Interviewer: The target is immunity protein Imm1 from Pseudonocardiaceae. What chemical problem does its site pose?

Designer: It combines a tryptophan on one loop with a cluster of acidic side chains and exposed backbone groups, so a binder faces both greasy and strongly polar surfaces. The structures and binding changes we discuss are all computed, and none is measured.

Interviewer: The target sequence is: MKVTETAEAIKTLRDHAADPTAARHKLLVLERADWTTEDDVWGTQSGPNLHVYAGPNVGFLIWEGRDDTFITTGGTNIAPVEYAVDEWKTRAFPERIELPVAELAEAMTRFAREGERPANVGWKPHDPSGR

The starting design, an 85-residue minibinder, is: MSTNARMKAIRAYLDRLTGILARVPKEGDMAEEVRREFDRHILDMVGELGIEPDYRRMASMTPYQQVMYVGKSLAAELNRLRAAA

Co-folded model of the target and the binder:
Amino acid sequence: MKVTETAEAIKTLRDHAADPTAARHKLLVLERADWTTEDDVWGTQSGPNLHVYAGPNVGFLIWEGRDDTFITTGGTNIAPVEYAVDEWKTRAFPERIELPVAELAEAMTRFAREGERPANVGWKPHDPSGR
Amino acid sequence: MSTNARMKAIRAYLDRLTGILARVPKEGDMAEEVRREFDRHILDMVGELGIEPDYRRMASMTPYQQVMYVGKSLAAELNRLRAAA
């Protein structure tokens, strides 16, 4: 799900994380409306996105850039964790990626303001295999 | 080569190819110097990325179609890597 309003996106995150029965899933995707499609002759996306995953109290972020992909680090989960990526598919994500909601919200604010990978959280290259 | 390194390389080749495409007429032959640049582009991308175009298929294409085909091949790999994230 794509959301262009940062305050609404943060409210959605906080409401979801406050529910102790909330499902763990991809909650929303942030992108900036001012990104160009200059490379679109080839059918590729030109701007970065921030993918927000959340469950009760915690979640994580994936940065999907023009030419790189990163996932949050320094998190609290001591084992891999499963999150739904869509209606049909669940994936395992690495240990130590889940951060408190407040850190995710600050990162979302920084992305909306600056359009760069938020520096308030740690990042590591994302391994698509997840293993 | 790491996924991020591979994505960065593909993006660089796409940027380079956009510059080549801008100098290829939609109809007719490309200039000899542009042909040399395109041929070098293919050689470099095969060597670095292992993405080799189907040369038999390219033989039936116009120069403009050849450049578009190579670019779409690179873009398909980039999109595949992004979807795996």

How do they meet?

Designer: Through the binder's helices 1 and 4. Its Leu14, Leu17, Leu21, Met68 and Ala75 surround target Trp42, the start of helix 1 lies against target Asp67 and Asp68, and binder Arg82 pairs with target Glu64.

Interviewer: Change the binder's methionine 7 to leucine, aspartate 15 to proline, alanine 75 to valine and alanine 84 to glutamine. This variant and the starting design bind about equally: true or false?

Designer: False, it is predicted to bind worse, so the start remains the current lead. The old residues at 7, 75 and 84 touch target Asp67, Trp42 and Pro128 respectively, but the variant has no reliable placement to compare. Proline may disrupt helix 1, though any of the changes could contribute.

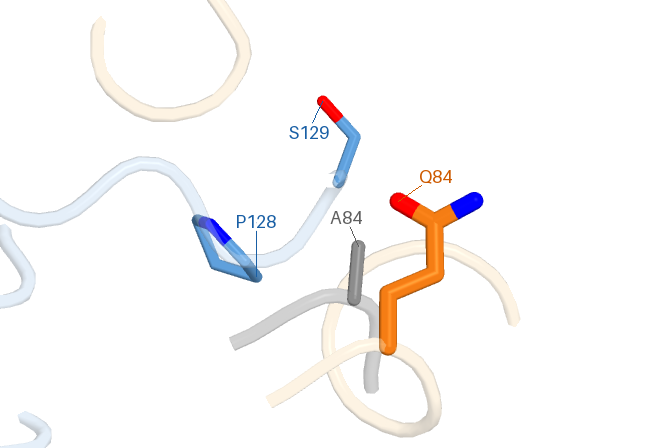
Alanine 84 to glutamine near target Pro128 and Ser129, with the old side chain gray, the new one orange and target residues blue. These views use one predicted model apiece and draw its polar contacts as dashes; only those that persist from model to model count as bonds in the text.

Interviewer: Are leucine 17 to valine and methionine 68 to glutamate likely to reinforce the interaction?

Designer: No, it is predicted to stay much as it is, and neither is kept. Both original residues rest on target Trp42. The variant's position is uncertain, so this is weak evidence that they are dispensable.

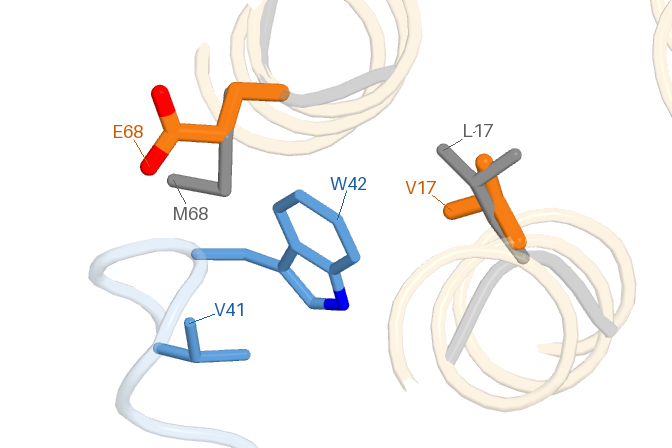
Methionine 68 to glutamate and leucine 17 to valine, overlaid on the earlier pose by target Val41 and Trp42.

Interviewer: Would threonine 3 to tyrosine with glutamate 27 to aspartate mature affinity?

Designer: Yes, predicted affinity improves, and this becomes the current lead. Thr3 only grazes target Pro128, whereas the larger tyrosine ring lies against Thr69, Asp127 and Pro128. Binder loop residue 27 makes no lasting contact either way, so tyrosine is the likelier cause, though it isn't tested alone.

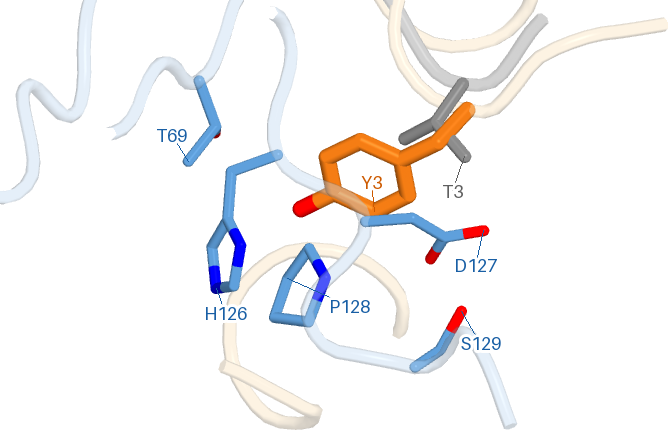
Threonine 3 to tyrosine beside target Thr69, Asp127 and Pro128.

Interviewer: With asparagine 4 to arginine and alanine 84 to arginine, binding stays about equal. True or false?

Designer: False, the prediction is far worse, and both are dropped. Asn4 hydrogen-bonds to the backbone of target Thr69, and Ala84 touches target Ser129. No dependable pose emerges to explain the loss, but nearby acids evidently don't guarantee that added positive charge helps.

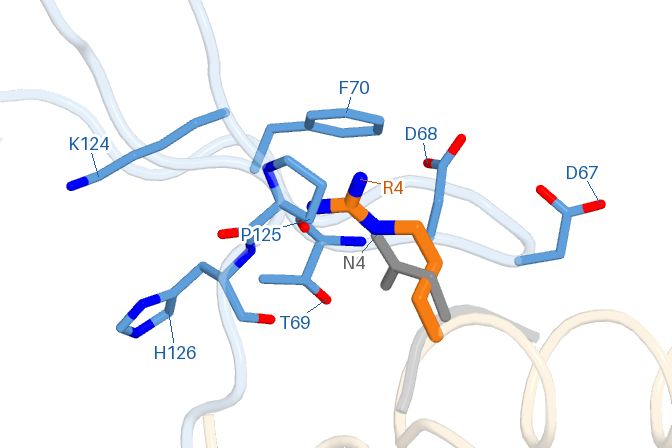
Asparagine 4 to arginine, overlaid on the earlier pose near target Asp67, Asp68 and Thr69.

Interviewer: Should tyrosine 3 to tryptophan and leucine 21 to glutamine strengthen the interaction?

Designer: No, the predictions leave it about level, so the lead stands. Trp3 still covers target Asp127 and Pro128, trading Thr69 for Ser129. Gln21 loses target Val41 but holds Trp42. Keeping those main contacts may explain the tie.

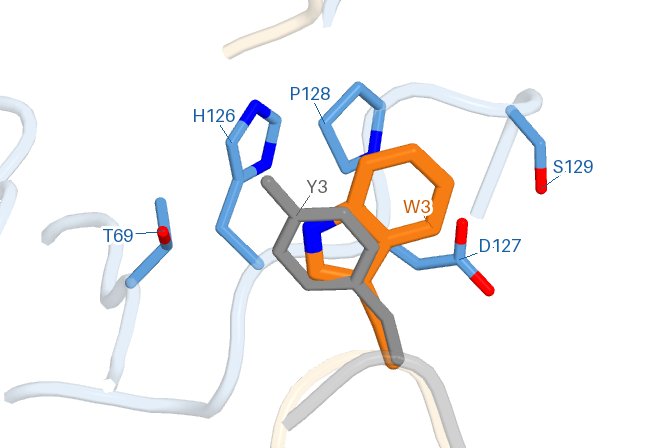
Tyrosine 3 to tryptophan by target Asp127, Pro128 and Ser129.

Interviewer: Would you call methionine 7 to lysine with alanine 83 to arginine affinity-maturing?

Designer: Yes, computed affinity rises, and both carry forward. Met7 merely leans on target Asp67. Lys7 adds a salt bridge to Glu64 and hydrogen bonds to Thr69 and the backbone of Gly65 and Asp68, plausibly because its ammonium group suits this oxygen-rich patch. Binder Tyr3 now bonds to target Glu64 too, although binder Lys8 loses Asp67. Position 83 gains a bond to target Lys26 through its backbone, so credit may be shared.

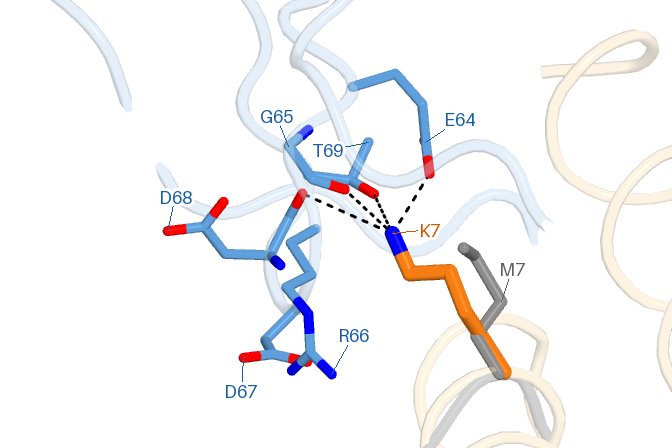
Methionine 7 to lysine among target Glu64, Gly65, Asp68 and Thr69, with the old binder overlaid on the new pose.

Interviewer: Take asparagine 4 to tyrosine and alanine 75 to threonine. True or false: this binds about as well as the current lead?

Designer: False, it is expected to bind worse and is set aside. Tyr4 keeps a bond to the backbone of target His126 and touches Asp127, but gives up asparagine's bond to Thr69. In helix 4, Thr75 only brushes target Trp42, where alanine sits snugly. Either loss could matter.

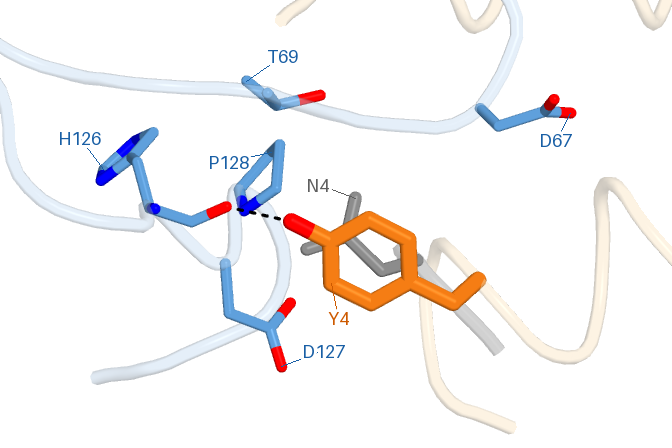
Asparagine 4 to tyrosine near target Thr69, His126 and Asp127.

Interviewer: Is the interaction likely to be reinforced by asparagine 4 to glutamine, aspartate 15 to glutamate and lysine 72 to asparagine?

Designer: Yes, the prediction is stronger, making this the current lead. Gln4 keeps the bond to target Thr69 and exchanges the His126 bond for packing and a backbone bond at Asp68. Positions 15 and 72 have little or no contact before or after. I infer that a slightly longer amide fits here, though all three changes arrive together.

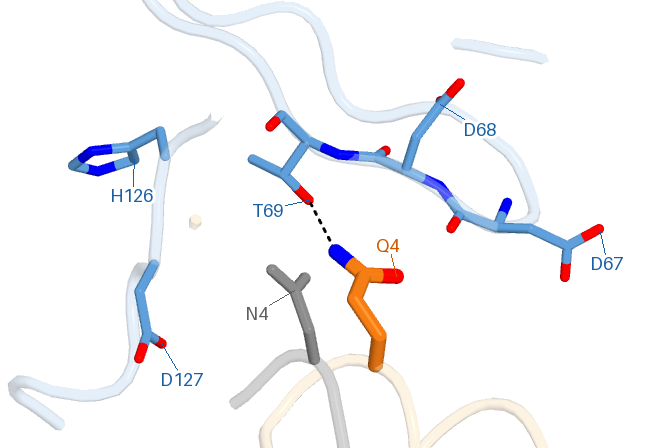
Asparagine 4 to glutamine beside target Asp68, Thr69 and His126.

Interviewer: Do tyrosine 3 to valine and leucine 17 to glycine mature affinity?

Designer: No, predicted affinity erodes sharply, so neither stays. Valine lacks the ring that meets target Pro128 and the hydroxyl that bonds to Glu64. Glycine removes a side chain from target Trp42 and tends to loosen helices. Both are plausible causes, but the variant cannot be placed with confidence.

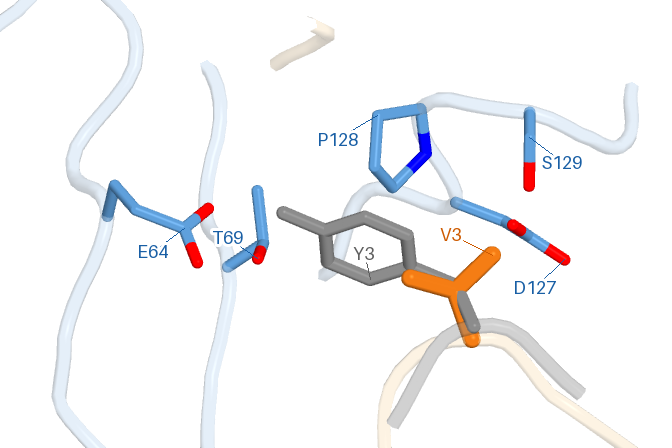
Tyrosine 3 to valine near target Glu64 and Pro128.

Interviewer: Consider glutamine 4 to leucine, arginine 11 to isoleucine, leucine 14 to isoleucine and arginine 80 to proline. About equal binding, true or false?

Designer: False, modelled binding is far worse, and the lead holds. The new side chains cannot reproduce Gln4's hydrogen bonds or Arg11's salt bridge to target Asp67. Leu14's fit on target Trp42 may suffer, and proline could distort helix 4. Without a trustworthy pose, I can't apportion blame.

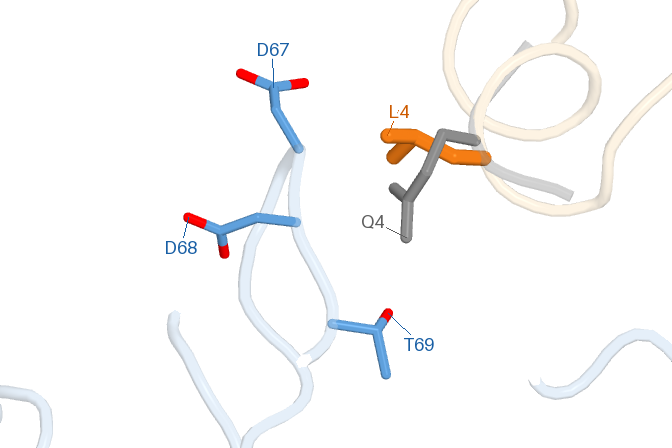
Glutamine 4 to leucine, overlaid on the earlier pose by target Asp68 and Thr69.

Interviewer: Are arginine 83 to tyrosine and alanine 84 to serine likely to reinforce binding?

Designer: No, predicted binding is about the same, and they aren't adopted. These positions hold target Lys26 and Arg91 through their own backbone, which may be why the swaps are tolerated. Tyr83 adds contacts with target Val29 and Glu31, without evident benefit.

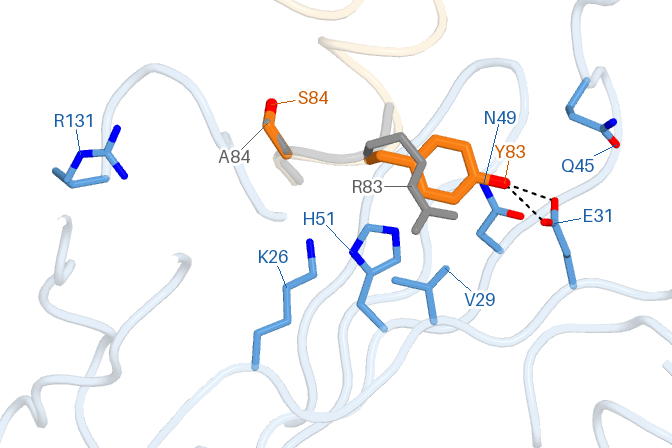
Arginine 83 to tyrosine and alanine 84 to serine near target Lys26, Val29 and Glu31.

Interviewer: Would lysine 7 to glutamate, leucine 14 to asparagine, glycine 71 to alanine and arginine 80 to lysine mature affinity?

Designer: No, computed affinity falls steeply, and the variant is discarded. The binder adopts a different pose, with Asn14 at target Thr76 and Arg96, Ala71 on Ile78, and Glu7 near the like-charged Glu103. Reversing the charge facing target Glu64 while removing a leucine from Trp42 probably undermines the original arrangement.

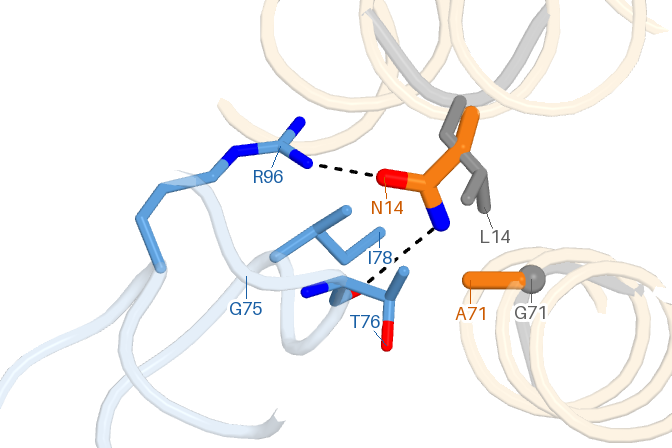
Leucine 14 to asparagine and glycine 71 to alanine by target Thr76, Ile78 and Arg96, with the old binder overlaid on the new pose.

Interviewer: Leucine 14 to aspartate, threonine 18 to isoleucine and arginine 83 to lysine leave binding about equal. True or false?

Designer: False, it is predicted to be far weaker, so none is kept. The pose is unresolved, but aspartate would put a charge where leucine covers target Trp42, and isoleucine cannot replace Thr18's hydrogen bond to that residue. Position 83, binding through its backbone, seems less suspect.

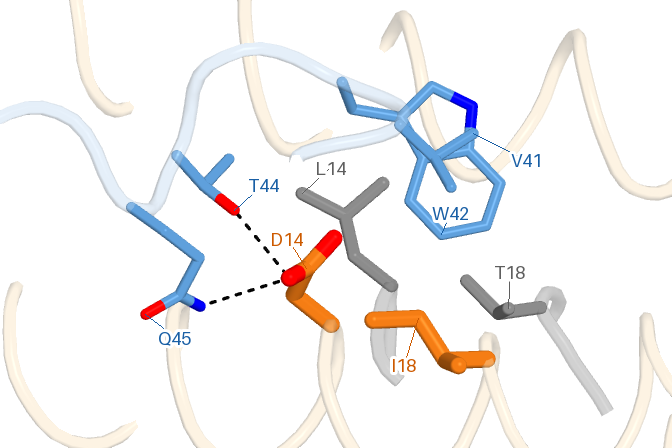
Leucine 14 to aspartate and threonine 18 to isoleucine near target Val41 and Trp42.

Interviewer: Should arginine 11 to glutamine, arginine 83 to asparagine and alanine 84 to valine strengthen the interaction?

Designer: No, the predictions undermine it badly, and the lead stays. Arg11 pairs with target Asp67 and bonds to the backbone of Arg66, despite their like charges. Gln11 hardly reaches Arg66, and binder Lys7 and Arg82 also lose bonds to the target's backbone. Positions 83 and 84 keep their bonds, which points toward Arg11 without isolating it.

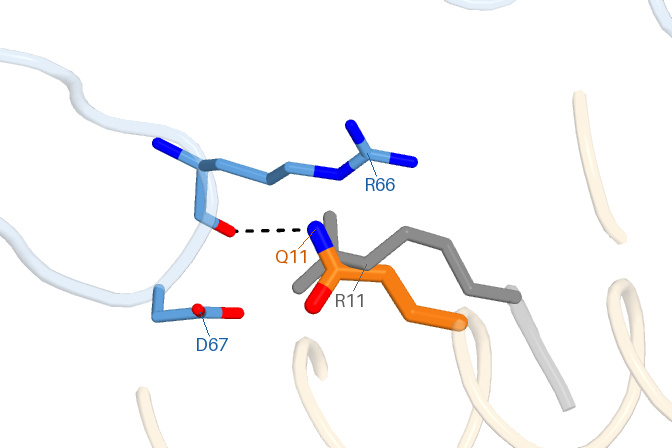
Arginine 11 to glutamine beside target Arg66 and Asp67.

Interviewer: Would tyrosine 3 to tryptophan, glutamine 4 to methionine, leucine 14 to tryptophan and arginine 80 to glutamine count as affinity-maturing?

Designer: No, expected affinity drops greatly, and they are left behind. There is no credible pose to inspect. Tryptophan at 3 appeared in an earlier tie, but that preceded Tyr3's bond to target Glu64. Met4 lacks glutamine's amide, and Trp14 may crowd target Trp42.

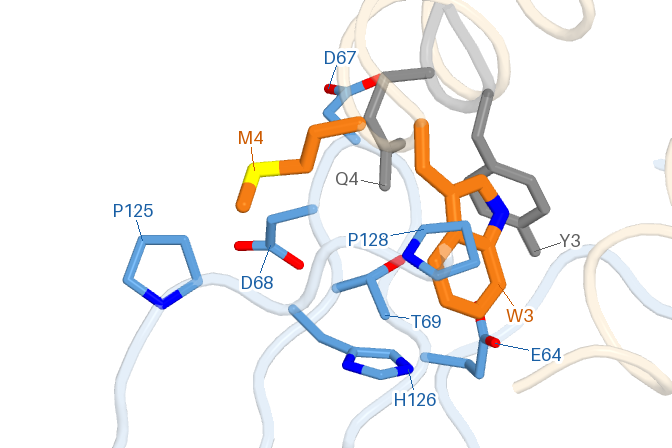
Tyrosine 3 to tryptophan and glutamine 4 to methionine near target Glu64, Asp68, Thr69 and Pro128.

Interviewer: With alanine 31 to aspartate, valine 34 to leucine, methionine 68 to arginine and alanine 84 to asparagine, binding is about equal. True or false?

Designer: False, it is predicted to bind better and becomes the current lead. Arg68 packs against target Trp42 as methionine does, and adds a bond to the backbone of Val41. Its long stem and polar tip plausibly serve both purposes. Asn84 retains its backbone bond to target Arg91, while 31 and 34 make no steady contact, though they could act through the fold.

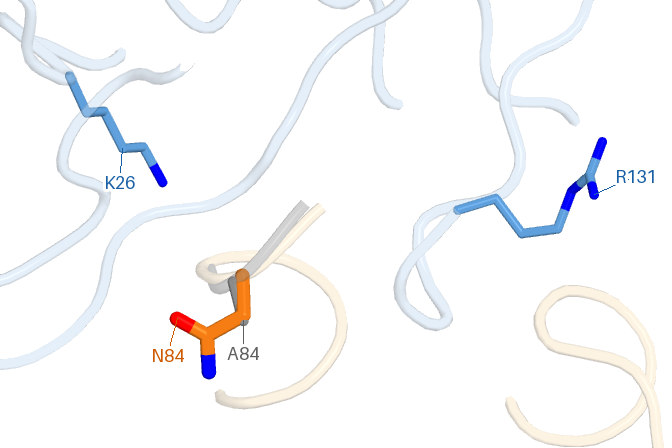
Alanine 84 to asparagine near target Lys26 and Arg131.

Interviewer: Is the interaction likely to be reinforced by leucine 17 to asparagine and arginine 82 to methionine?

Designer: No, modelled binding weakens, so both are rejected. Met82 still touches target Glu64 but loses the salt bridge and arginine's bonds to the backbone of Gln45, Gly47 and Glu64. Asn17 stays on target Trp42, though binder Arg68 slips off it. The lost arginine network is the likelier cost.

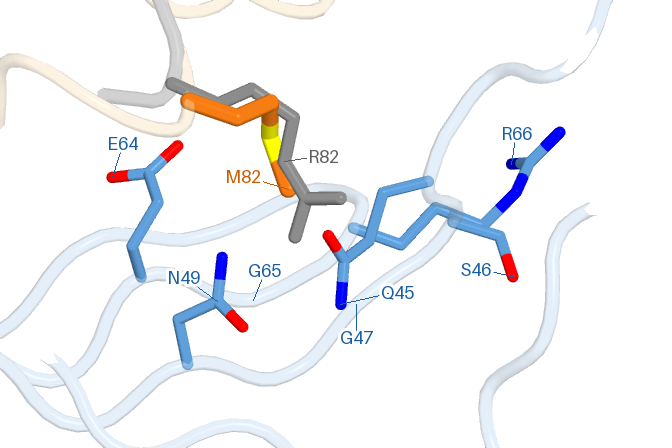
Arginine 82 to methionine among target Gln45, Gly47 and Glu64.

Interviewer: Would leucine 17 to methionine, alanine 75 to arginine, leucine 78 to phenylalanine and arginine 83 to tyrosine mature affinity?

Designer: No, predicted affinity erodes severely, and the lead is unchanged. Met17, Phe78 and Tyr83 keep their target partners, Trp42, Thr44 and Lys26, while Arg75 adds contacts along Trp42, Gly43 and Thr44. The contacts don't explain the decline, though extra bulk may strain the fit.

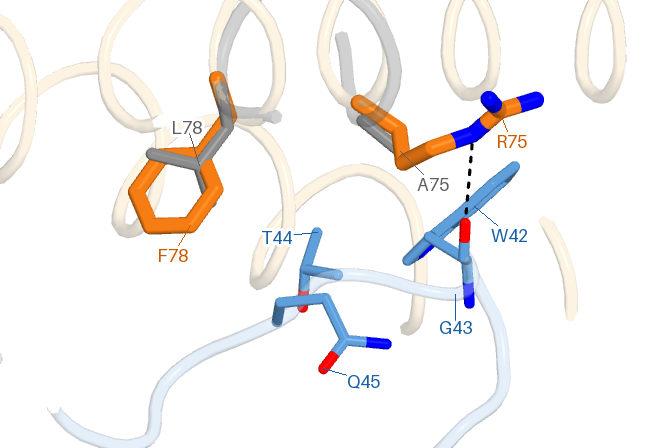
Alanine 75 to arginine and leucine 78 to phenylalanine against target Trp42, Gly43 and Thr44.

Interviewer: Which design comes out best overall?

Designer: The lead that introduces Arg68. It is predicted to bind far better than the start, with a confidently modelled interface.

Its sequence is: MSYQARKKAIRAYLERLTGILARVPKDGDMDEELRREFDRHILDMVGELGIEPDYRRMASMTPYQQVRYVGNSLAAELNRLRRNA

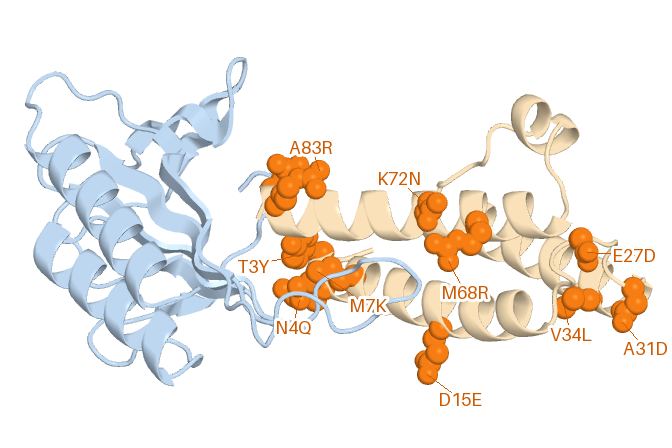
The final complex, with the target pale blue, the binder pale orange and side chains that differ from the start as orange spheres.

Interviewer: So what does this target want from a binder?

Designer: Around target Trp42, the predictions favor leucines at binder positions 14 and 17, a hydrogen-bonding Thr18, a small Ala75 and the long Arg68, with Leu78 on target Thr44. For the acidic side chains and backbone from target Glu64 to Thr69, they favor positive hydrogen-bond donors at 7, 11 and 82, an amide at 4, and a tyrosine at 3 that also covers target Pro128. Positions 83 and 84 bind through their backbone and seem more flexible in what they accept.

Since changes always come in groups, the warnings are inferences. The predictions argue against removing those positive charges, replacing Leu14, enlarging Ala75 or putting proline in the binding helices.